A nanobody against a CdiI immunity protein domain from Nocardioides

The surface that the binder covers on the target, a CdiI immunity protein domain-containing protein from Nocardioides, is built from two stretches that lie far apart in sequence. Each includes helix and loop, and each mixes nonpolar side chains with acidic ones.

The target sequence is: MPRTPAFEQLGGAYFHQDWPYDFETPQDVVEDFFRDEPDAGPELLDQVEQLLAAGLTDDELGQAMQRAGFCLDPTGLGLTNRVWLEDLARLAREQIGQEPTSRG

The binder is a nanobody (VHH) that starts as: EVQLVESGGGLVQPGGSLRLSCAASDYGFSIRVMGWYRQAPGKGREFVAAIWRSGTTYYADSVKGRFTISRDNSKNTVYLQMNSLRAEDTAVYYCAAFIYRGGWEPYWGQGTQVTVSS

Predicted structure:
């Protein structure tokens, strides 16, 4: 069982400094994470919803992502940190409602 | 280094349509992310829509169903089709392009005014 919380595992291990060379979009990175960690959805969703509900500014949300190890800056990609985190929450909800796909 | 030229803004009545265009200067490869932002008088700049080179799109909730972003990768040109325009859509609309070079580098256009008024 992983000991690193899901948000920090996603940030530190999957959104590493070279992710833009390996993946076209941030969603592709999240999907790769869920292929490896198919049961991480509930923990990830809980962490992201807590951040979204904490009354933080968009800059403070970005700082939380940096502390978790993300080499992803949504504002540098034309999004806000909030819009991206809301999309991450939606992806986590979809993962909870789905079984992992088998490798083809 | 990348220069963006917006066009298509103007004055329209509520319920009308406009199509914004934004062309990036010749760059030698397709830009990974292009998008649109807007700033109404007295307000902060607001995300409107973005499109990745792959075709993946993102929209602000306030414009979903009314606005459509598209792109022509061969011309590094992004479009915003704005339908069912409302007074609250009045703003300066800015085009943006994002290029990865060991970090994401943003490039912004000068903005084009959209005014929705009867």
């Amino acid at each position: 069982m992983p000991r690193t919380p899901a948000f920090e595992q996603l940030g530190g291990a999957y959104f590493h400094q070279d992710w833009p060379y390996d993946f076209e979009t941030p969603q592709d990175v999240v999907e790769d994470f869920f292929r490896d960690e198919p049961d991480a959805g509930p923990e990830l969703l809980d962490q992201v919803e807590q951040l979204l509900a904490a009354g933080l500014t968009d800059d403070e949300l970005g700082q939380a992502m940096q502390r978790a190890g993300f080499c992803l800056d949504p504002t540098g990609l034309g999004l806000t940190n909030r819009v991206w985190l809301e999309d991450l929450a939606r992806l986590a909800r979809e993962q909870i409602g789905q079984e992992p796909t088998s490798r083809g | 280094e990348v220069q963006l030229v917006e066009s298509g803004g103007g004055l329209v009545q509520p319920g009308g349509s406009l199509r914004l265009s934004c062309a990036a200067s010749d760059y030698g490869f397709s830009i990974r992310v292009m998008g649109w932002y807007r700033q109404a008088p007295g307000k902060g700049r607001e995300f409107v829509a973005a499109i990745w080179r792959s075709g993946t799109t993102y929209y602000a909730d306030s414009v979903k169903g009314r606005f459509t972003i598209s792109r022509d990768n061969s011309k590094n040109t992004v479009y915003l089709q704005m339908n069912s325009l409302r007074a609250e859509d009045t703003a300066v609309y800015y085009c943006a392009a994002f290029i990865y070079r060991g970090g994401w580098e943003p490039y912004w256009g000068q903005g084009t005014q959209v005014t929705v008024s009867s």

Residues are numbered sequentially along each chain, without an antibody numbering scheme. All structures and effects on binding described here come from calculation rather than experiment. Each design makes one swap in the parent sequence, meaning the best sequence found up to that point. The starting nanobody has no reliably predicted position on the target.

The first design, W52R in the binder's CDR2 loop, is predicted to destabilize the complex. A broad aromatic side chain gives way to a flexible, positively charged one. Neither version can be placed on the target with confidence, so contacts cannot explain the result, and the starting sequence remains the parent.

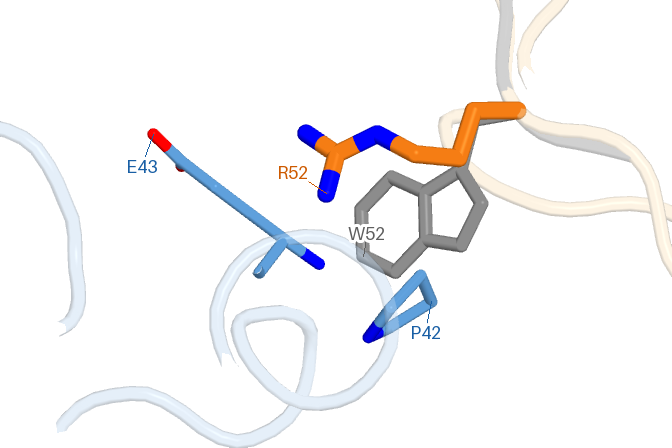
W52R near target P42 and E43, with the old binder laid onto the new pose, the old side chain in gray, the new one in orange and target residues in blue. In every panel, a dashed line is a polar contact in that particular model; some don't hold up in repeat predictions, and the text doesn't count them.

With P106S in CDR3, the modelled interaction gets stronger. The nanobody now takes a definite position, although the serine itself makes no consistent contact with the target. The benefit is probably indirect: proline restricts the backbone, and removing it may let CDR3 adopt a shape that fits better. S106 is carried forward.

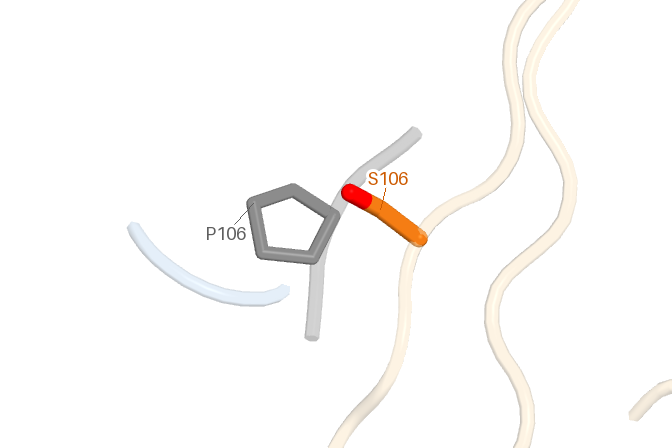
P106S on the binder, with no target residue close enough to be drawn.

Y100R, also in CDR3, is predicted to destabilize the complex severely. In the parent sequence, the tyrosine lies against target P20 and Y21, whereas with arginine the binder has no dependable placement. Proline and tyrosine rings are good partners for an aromatic side chain, and a flexible, charged one presumably covers them poorly.

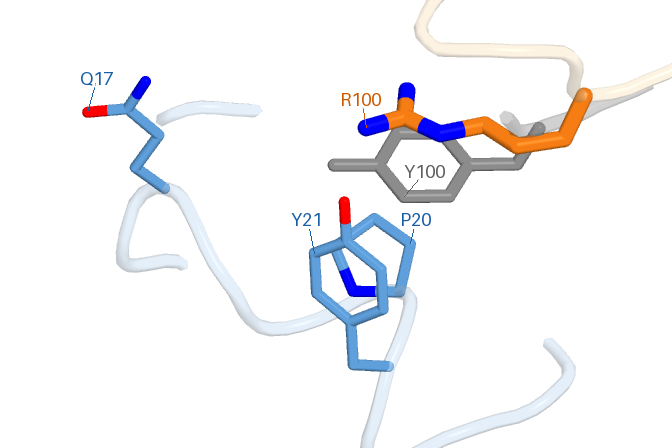
Y100R beside target Q17, P20 and Y21.

Placing aspartate at the same position, Y100D, makes the modelled interaction much weaker. The packing against target P20 and Y21 again gives way to an uncertain arrangement. Aspartate is short and costly to remove from water, and the loss with either charge suggests that this patch prefers a nonpolar partner.

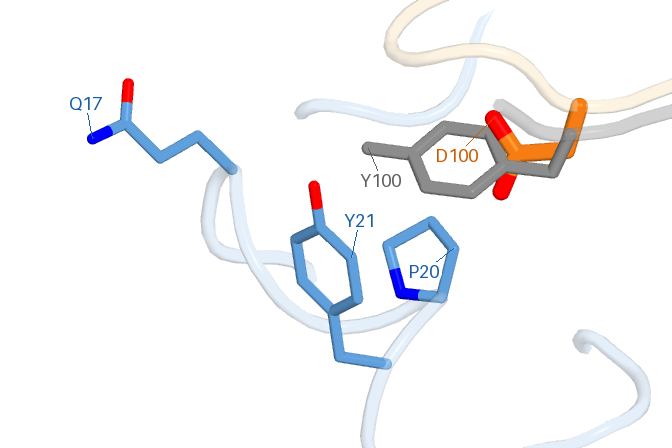
Y100D with target Q17, P20 and Y21 nearby.

The Y100N swap is predicted to destabilize the complex greatly. Asparagine is neutral, yet it too leaves the binder without a settled position. Charge alone therefore cannot account for the losses here, and the likelier common cause is removal of the ring that meets target P20 and Y21. The parent sequence keeps Y100.

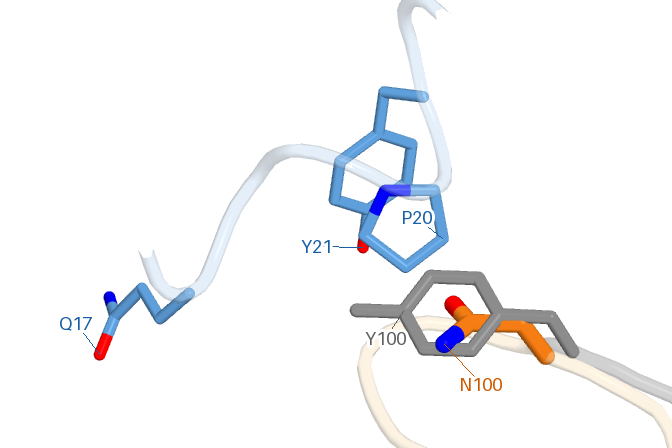
Y100N and the neighbouring target residues Q17, P20 and Y21.

In CDR1, R32W leaves the modelled interaction far weaker. The parent's arginine hydrogen-bonds to the backbone of target P20, F23 and E24 and also rests against E24, while the tryptophan design cannot be placed reliably. Arginine can reach several backbone carbonyls at once, an arrangement that a rigid indole is unlikely to reproduce.

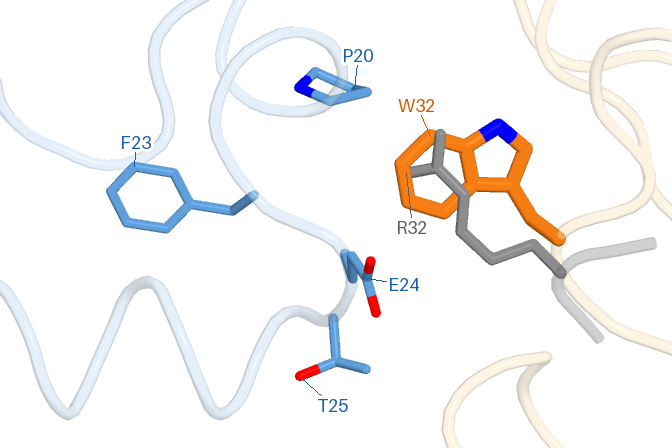
R32W alongside target P20, F23, E24 and T25.

The next design, Y59P in CDR2, is predicted to destabilize the complex sharply. The tyrosine only grazes target V83, so its contact seems too small to explain why the binder's position becomes uncertain. Proline removes a backbone hydrogen-bond donor and restricts the chain, which may distort the segment that holds the neighbouring binder residue Y58.

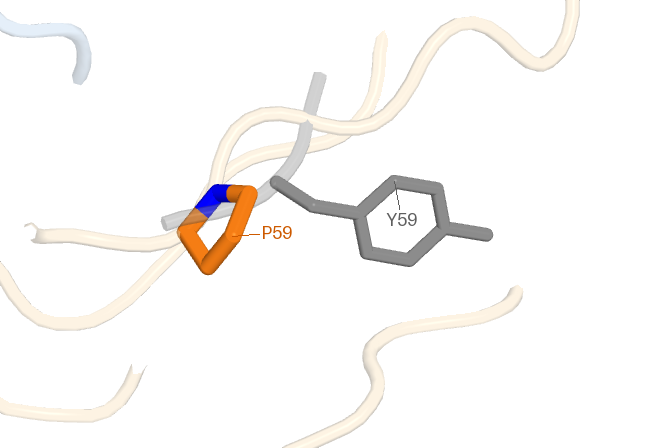
Y59P, with no target residue within drawing range.

When CDR3 carries F98L, the modelled interaction gets much weaker. The phenylalanine packs against target L77 and G78, and with leucine no convincing bound arrangement emerges. Both side chains are hydrophobic, so shape and reach probably matter: glycine leaves the target backbone exposed, and a flat ring may cover it better than a shorter, branched chain.

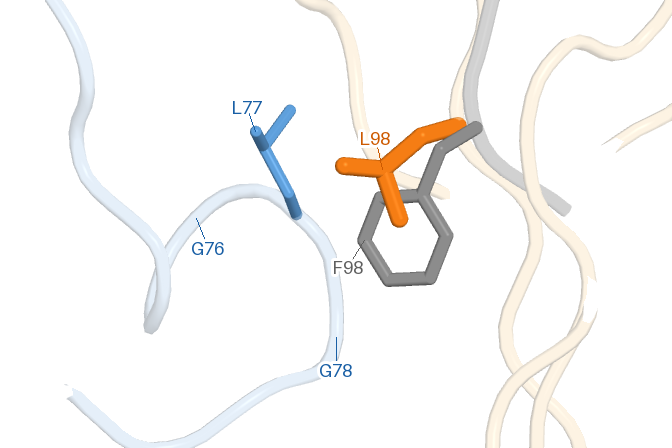
F98L next to target G76, L77 and G78.

Returning to CDR1, R32N is predicted to destabilize the complex by a wide margin. The arginine's bonds to the backbone of target P20, F23 and E24 give way to an unresolved interface. Asparagine can donate hydrogen bonds but is much shorter and uncharged. Together with R32W, this suggests that the site depends on arginine's particular combination of reach, donors and charge.

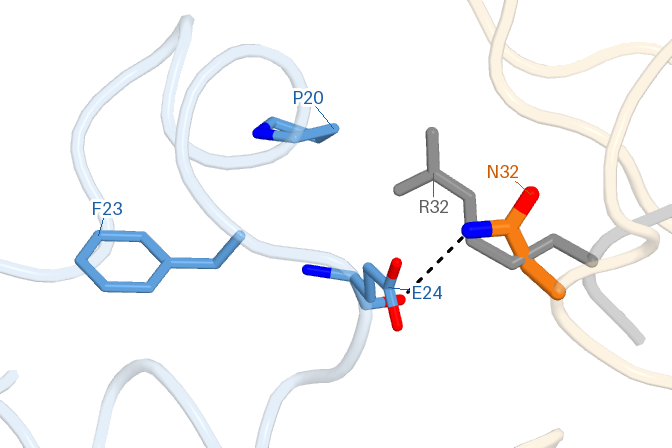
R32N shown with target P20, F23 and E24.

The modelled interaction becomes far weaker with W104M in CDR3. The tryptophan contacts target W19, P20 and L77, bridging the two stretches of the site, whereas the methionine design finds no secure position. Methionine is nonpolar but narrow, and probably lacks the surface needed to span this gap. The parent sequence still differs from the start only by P106S.

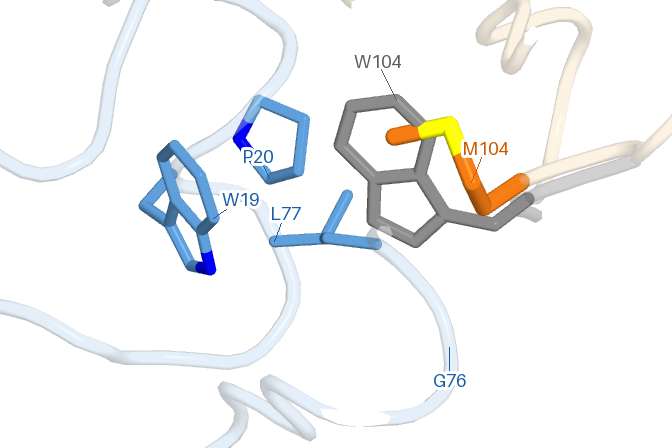
W104M among target W19, P20, G76 and L77.

Y100F in CDR3 is predicted to stabilize the complex. Phenylalanine keeps the packing against target P20 and Y21 and drops only the hydroxyl, supporting the inference that the ring is what counts. A less polar ring may be easier to bury, but the contacts do not explain the gain. Indeed, binder R32 loses its hydrogen bond to the target E24 backbone, binder F47 its contact with target G78, and binder Y58 its hydrogen bond to target D87. F100 joins S106 in the parent sequence.

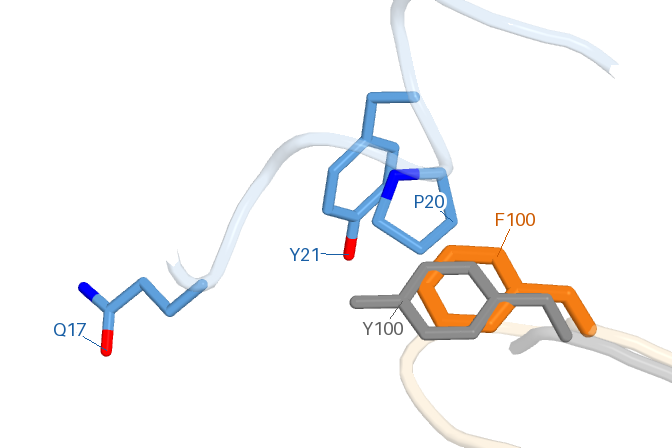
Y100F in the vicinity of target Q17, P20 and Y21.

With G102K, further along CDR3, the modelled interaction stays about the same. Glycine and lysine alike only brush target Y21, suggesting that the added side chain finds room but little to do. Binder F47 gains contacts with target G78 and T80 without evident benefit, and the swap is not kept.

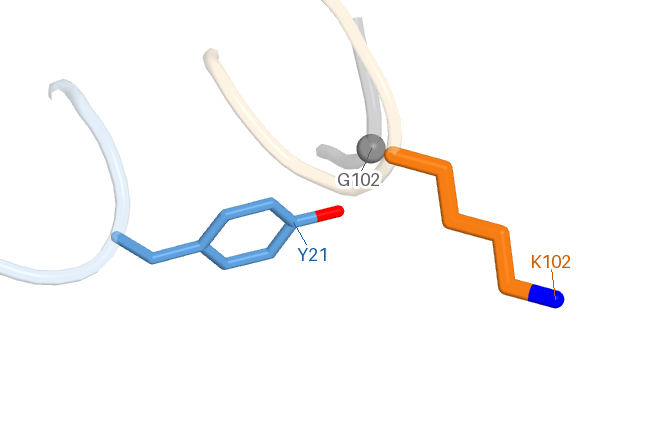
G102K near target Y21.

W52F in CDR2 is predicted to stabilize the complex greatly. Tryptophan contacts target E24, T25, P26 and L77, while the smaller phenylalanine keeps only T25 and P26. Elsewhere, binder F47 gains packing against target G78 and T80, and binder W104 reaches target G76. A compact ring may let the whole nanobody seat better while retaining the aromatic surface that arginine lacked. The same F47 contacts appeared with G102K, so they are unlikely to explain the gain alone. F52 is carried forward with F100 and S106.

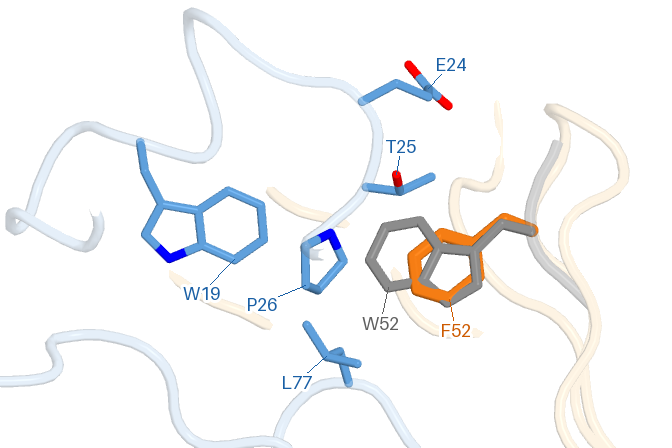
W52F with target W19, E24, T25, P26 and L77.

On this new parent sequence, Y58T in CDR2 makes the modelled interaction much weaker. Tyrosine lies across target L79, V83 and D87, but threonine reaches only V83. Binder F47 also loses target G78, and new contacts from binder V33 to target L77 and binder F52 to target Q27 do not compensate. The long ring seems necessary to cover both the target loop and the adjoining helix.

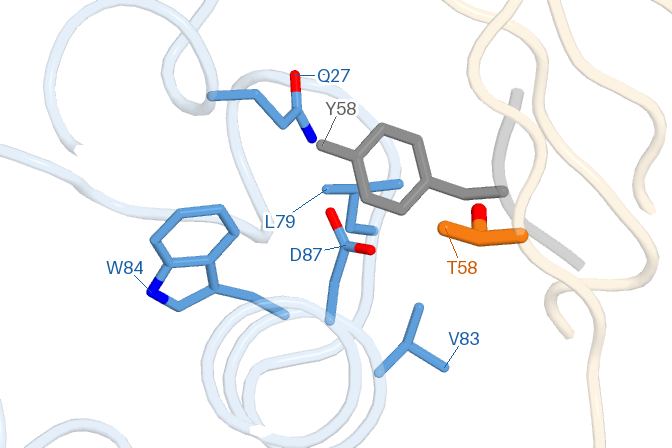
Y58T beside target Q27, L79, V83, W84 and D87.

The CDR3 swap W104T is predicted to destabilize the complex heavily. Of the tryptophan's contacts with target W19, P20, G76 and L77, threonine retains only G76, although binder V33 picks up target L77. As with methionine, the smaller side chain appears unable to bridge the site, and W104 stays.

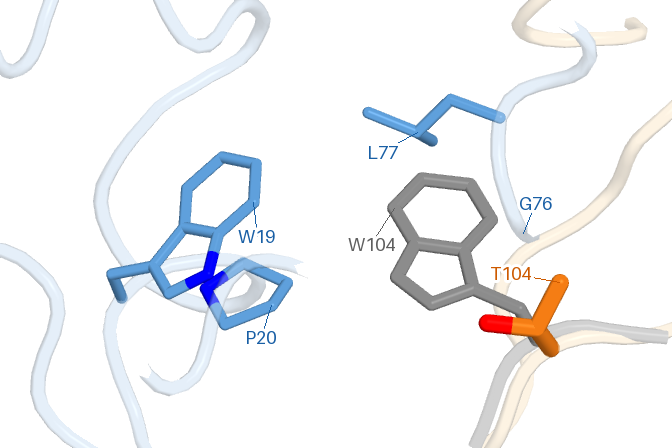
W104T shown against target W19, P20, G76 and L77.

Y59W in CDR2 leaves the predicted stability of the complex essentially unchanged. Like tyrosine, tryptophan makes only glancing contact with target V83. Tolerance of a larger ring fits the idea that proline's effect here arose through the backbone. The parent sequence retains Y59.

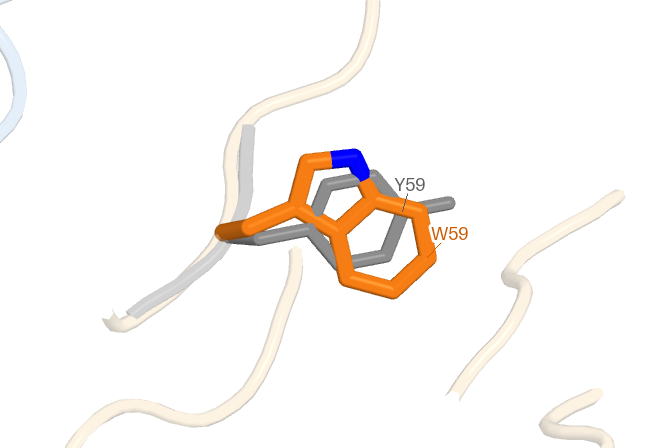
Y59W, with no target residue near enough to appear.

With Y58R in CDR2, the modelled interaction gets far weaker. The tyrosine's packing against target L79, V83 and D87 is replaced by no trustworthy arrangement at all. Arginine might seem a natural partner for target D87, but this design and Y58T together suggest that aromatic coverage of the nonpolar residues matters more than a possible salt bridge.

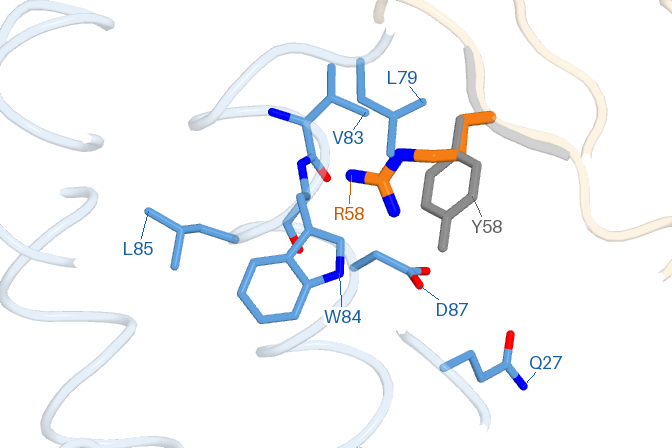
Y58R laid onto the earlier design's pose, with target Q27, L79, V83, W84, L85 and D87.

The best design overall combines W52F, Y100F and P106S. Its modelled interaction is far stronger than that of the starting nanobody, and its interface is predicted with confidence.

Its sequence is: EVQLVESGGGLVQPGGSLRLSCAASDYGFSIRVMGWYRQAPGKGREFVAAIFRSGTTYYADSVKGRFTISRDNSKNTVYLQMNSLRAEDTAVYYCAAFIFRGGWESYWGQGTQVTVSS

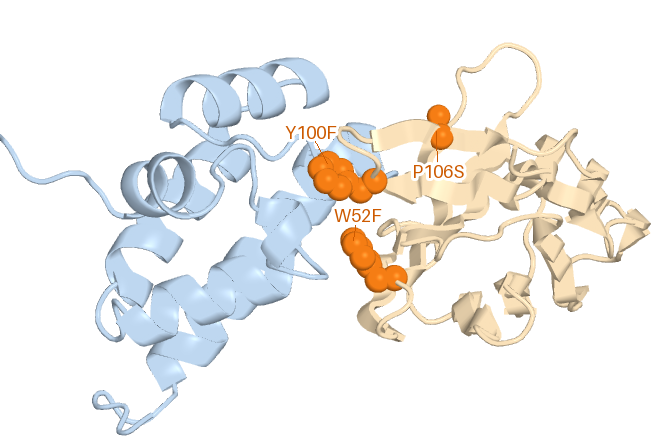
The whole final complex, with the target in pale blue, the binder in pale orange and the side chains that differ from the start as orange spheres.

Against this target, the predictions favor a largely aromatic binding face, with each ring matched to its site. In CDR3, they favor phenylalanine at 98 against target L77 and G78, phenylalanine over tyrosine at 100 against target P20 and Y21, and a broad tryptophan at 104 linking target W19 and P20 to G76 and L77. In CDR2, they favor phenylalanine over tryptophan at 52 against target T25 and P26, and tyrosine at 58 across target L79, V83 and D87. Binder R32 supplies the polar anchor, bonding in the final model to the backbone of target P20, F23 and E24.

Other contacts appear in that model, although no swap tests their importance. Binder R53 forms a salt bridge with target E24, framework Y37 hydrogen-bonds to the backbone of target G78, and framework F47 covers target G78, L79, T80 and V83. Binder D61 sits near the like-charged target E86, a possible source of repulsion.

The predictions disfavor replacing the rings at binder positions 58, 98, 100 and 104 with the polar, charged or aliphatic side chains tried there, placing arginine at 52, or giving up R32. Added positive charge brings no predicted gain wherever it is tried, despite the acidic residues on the target. At the margins, binder positions 59 and 102 tolerate a larger side chain, but the models favor keeping proline out of 59 and 106, where backbone shape probably matters more than direct contact.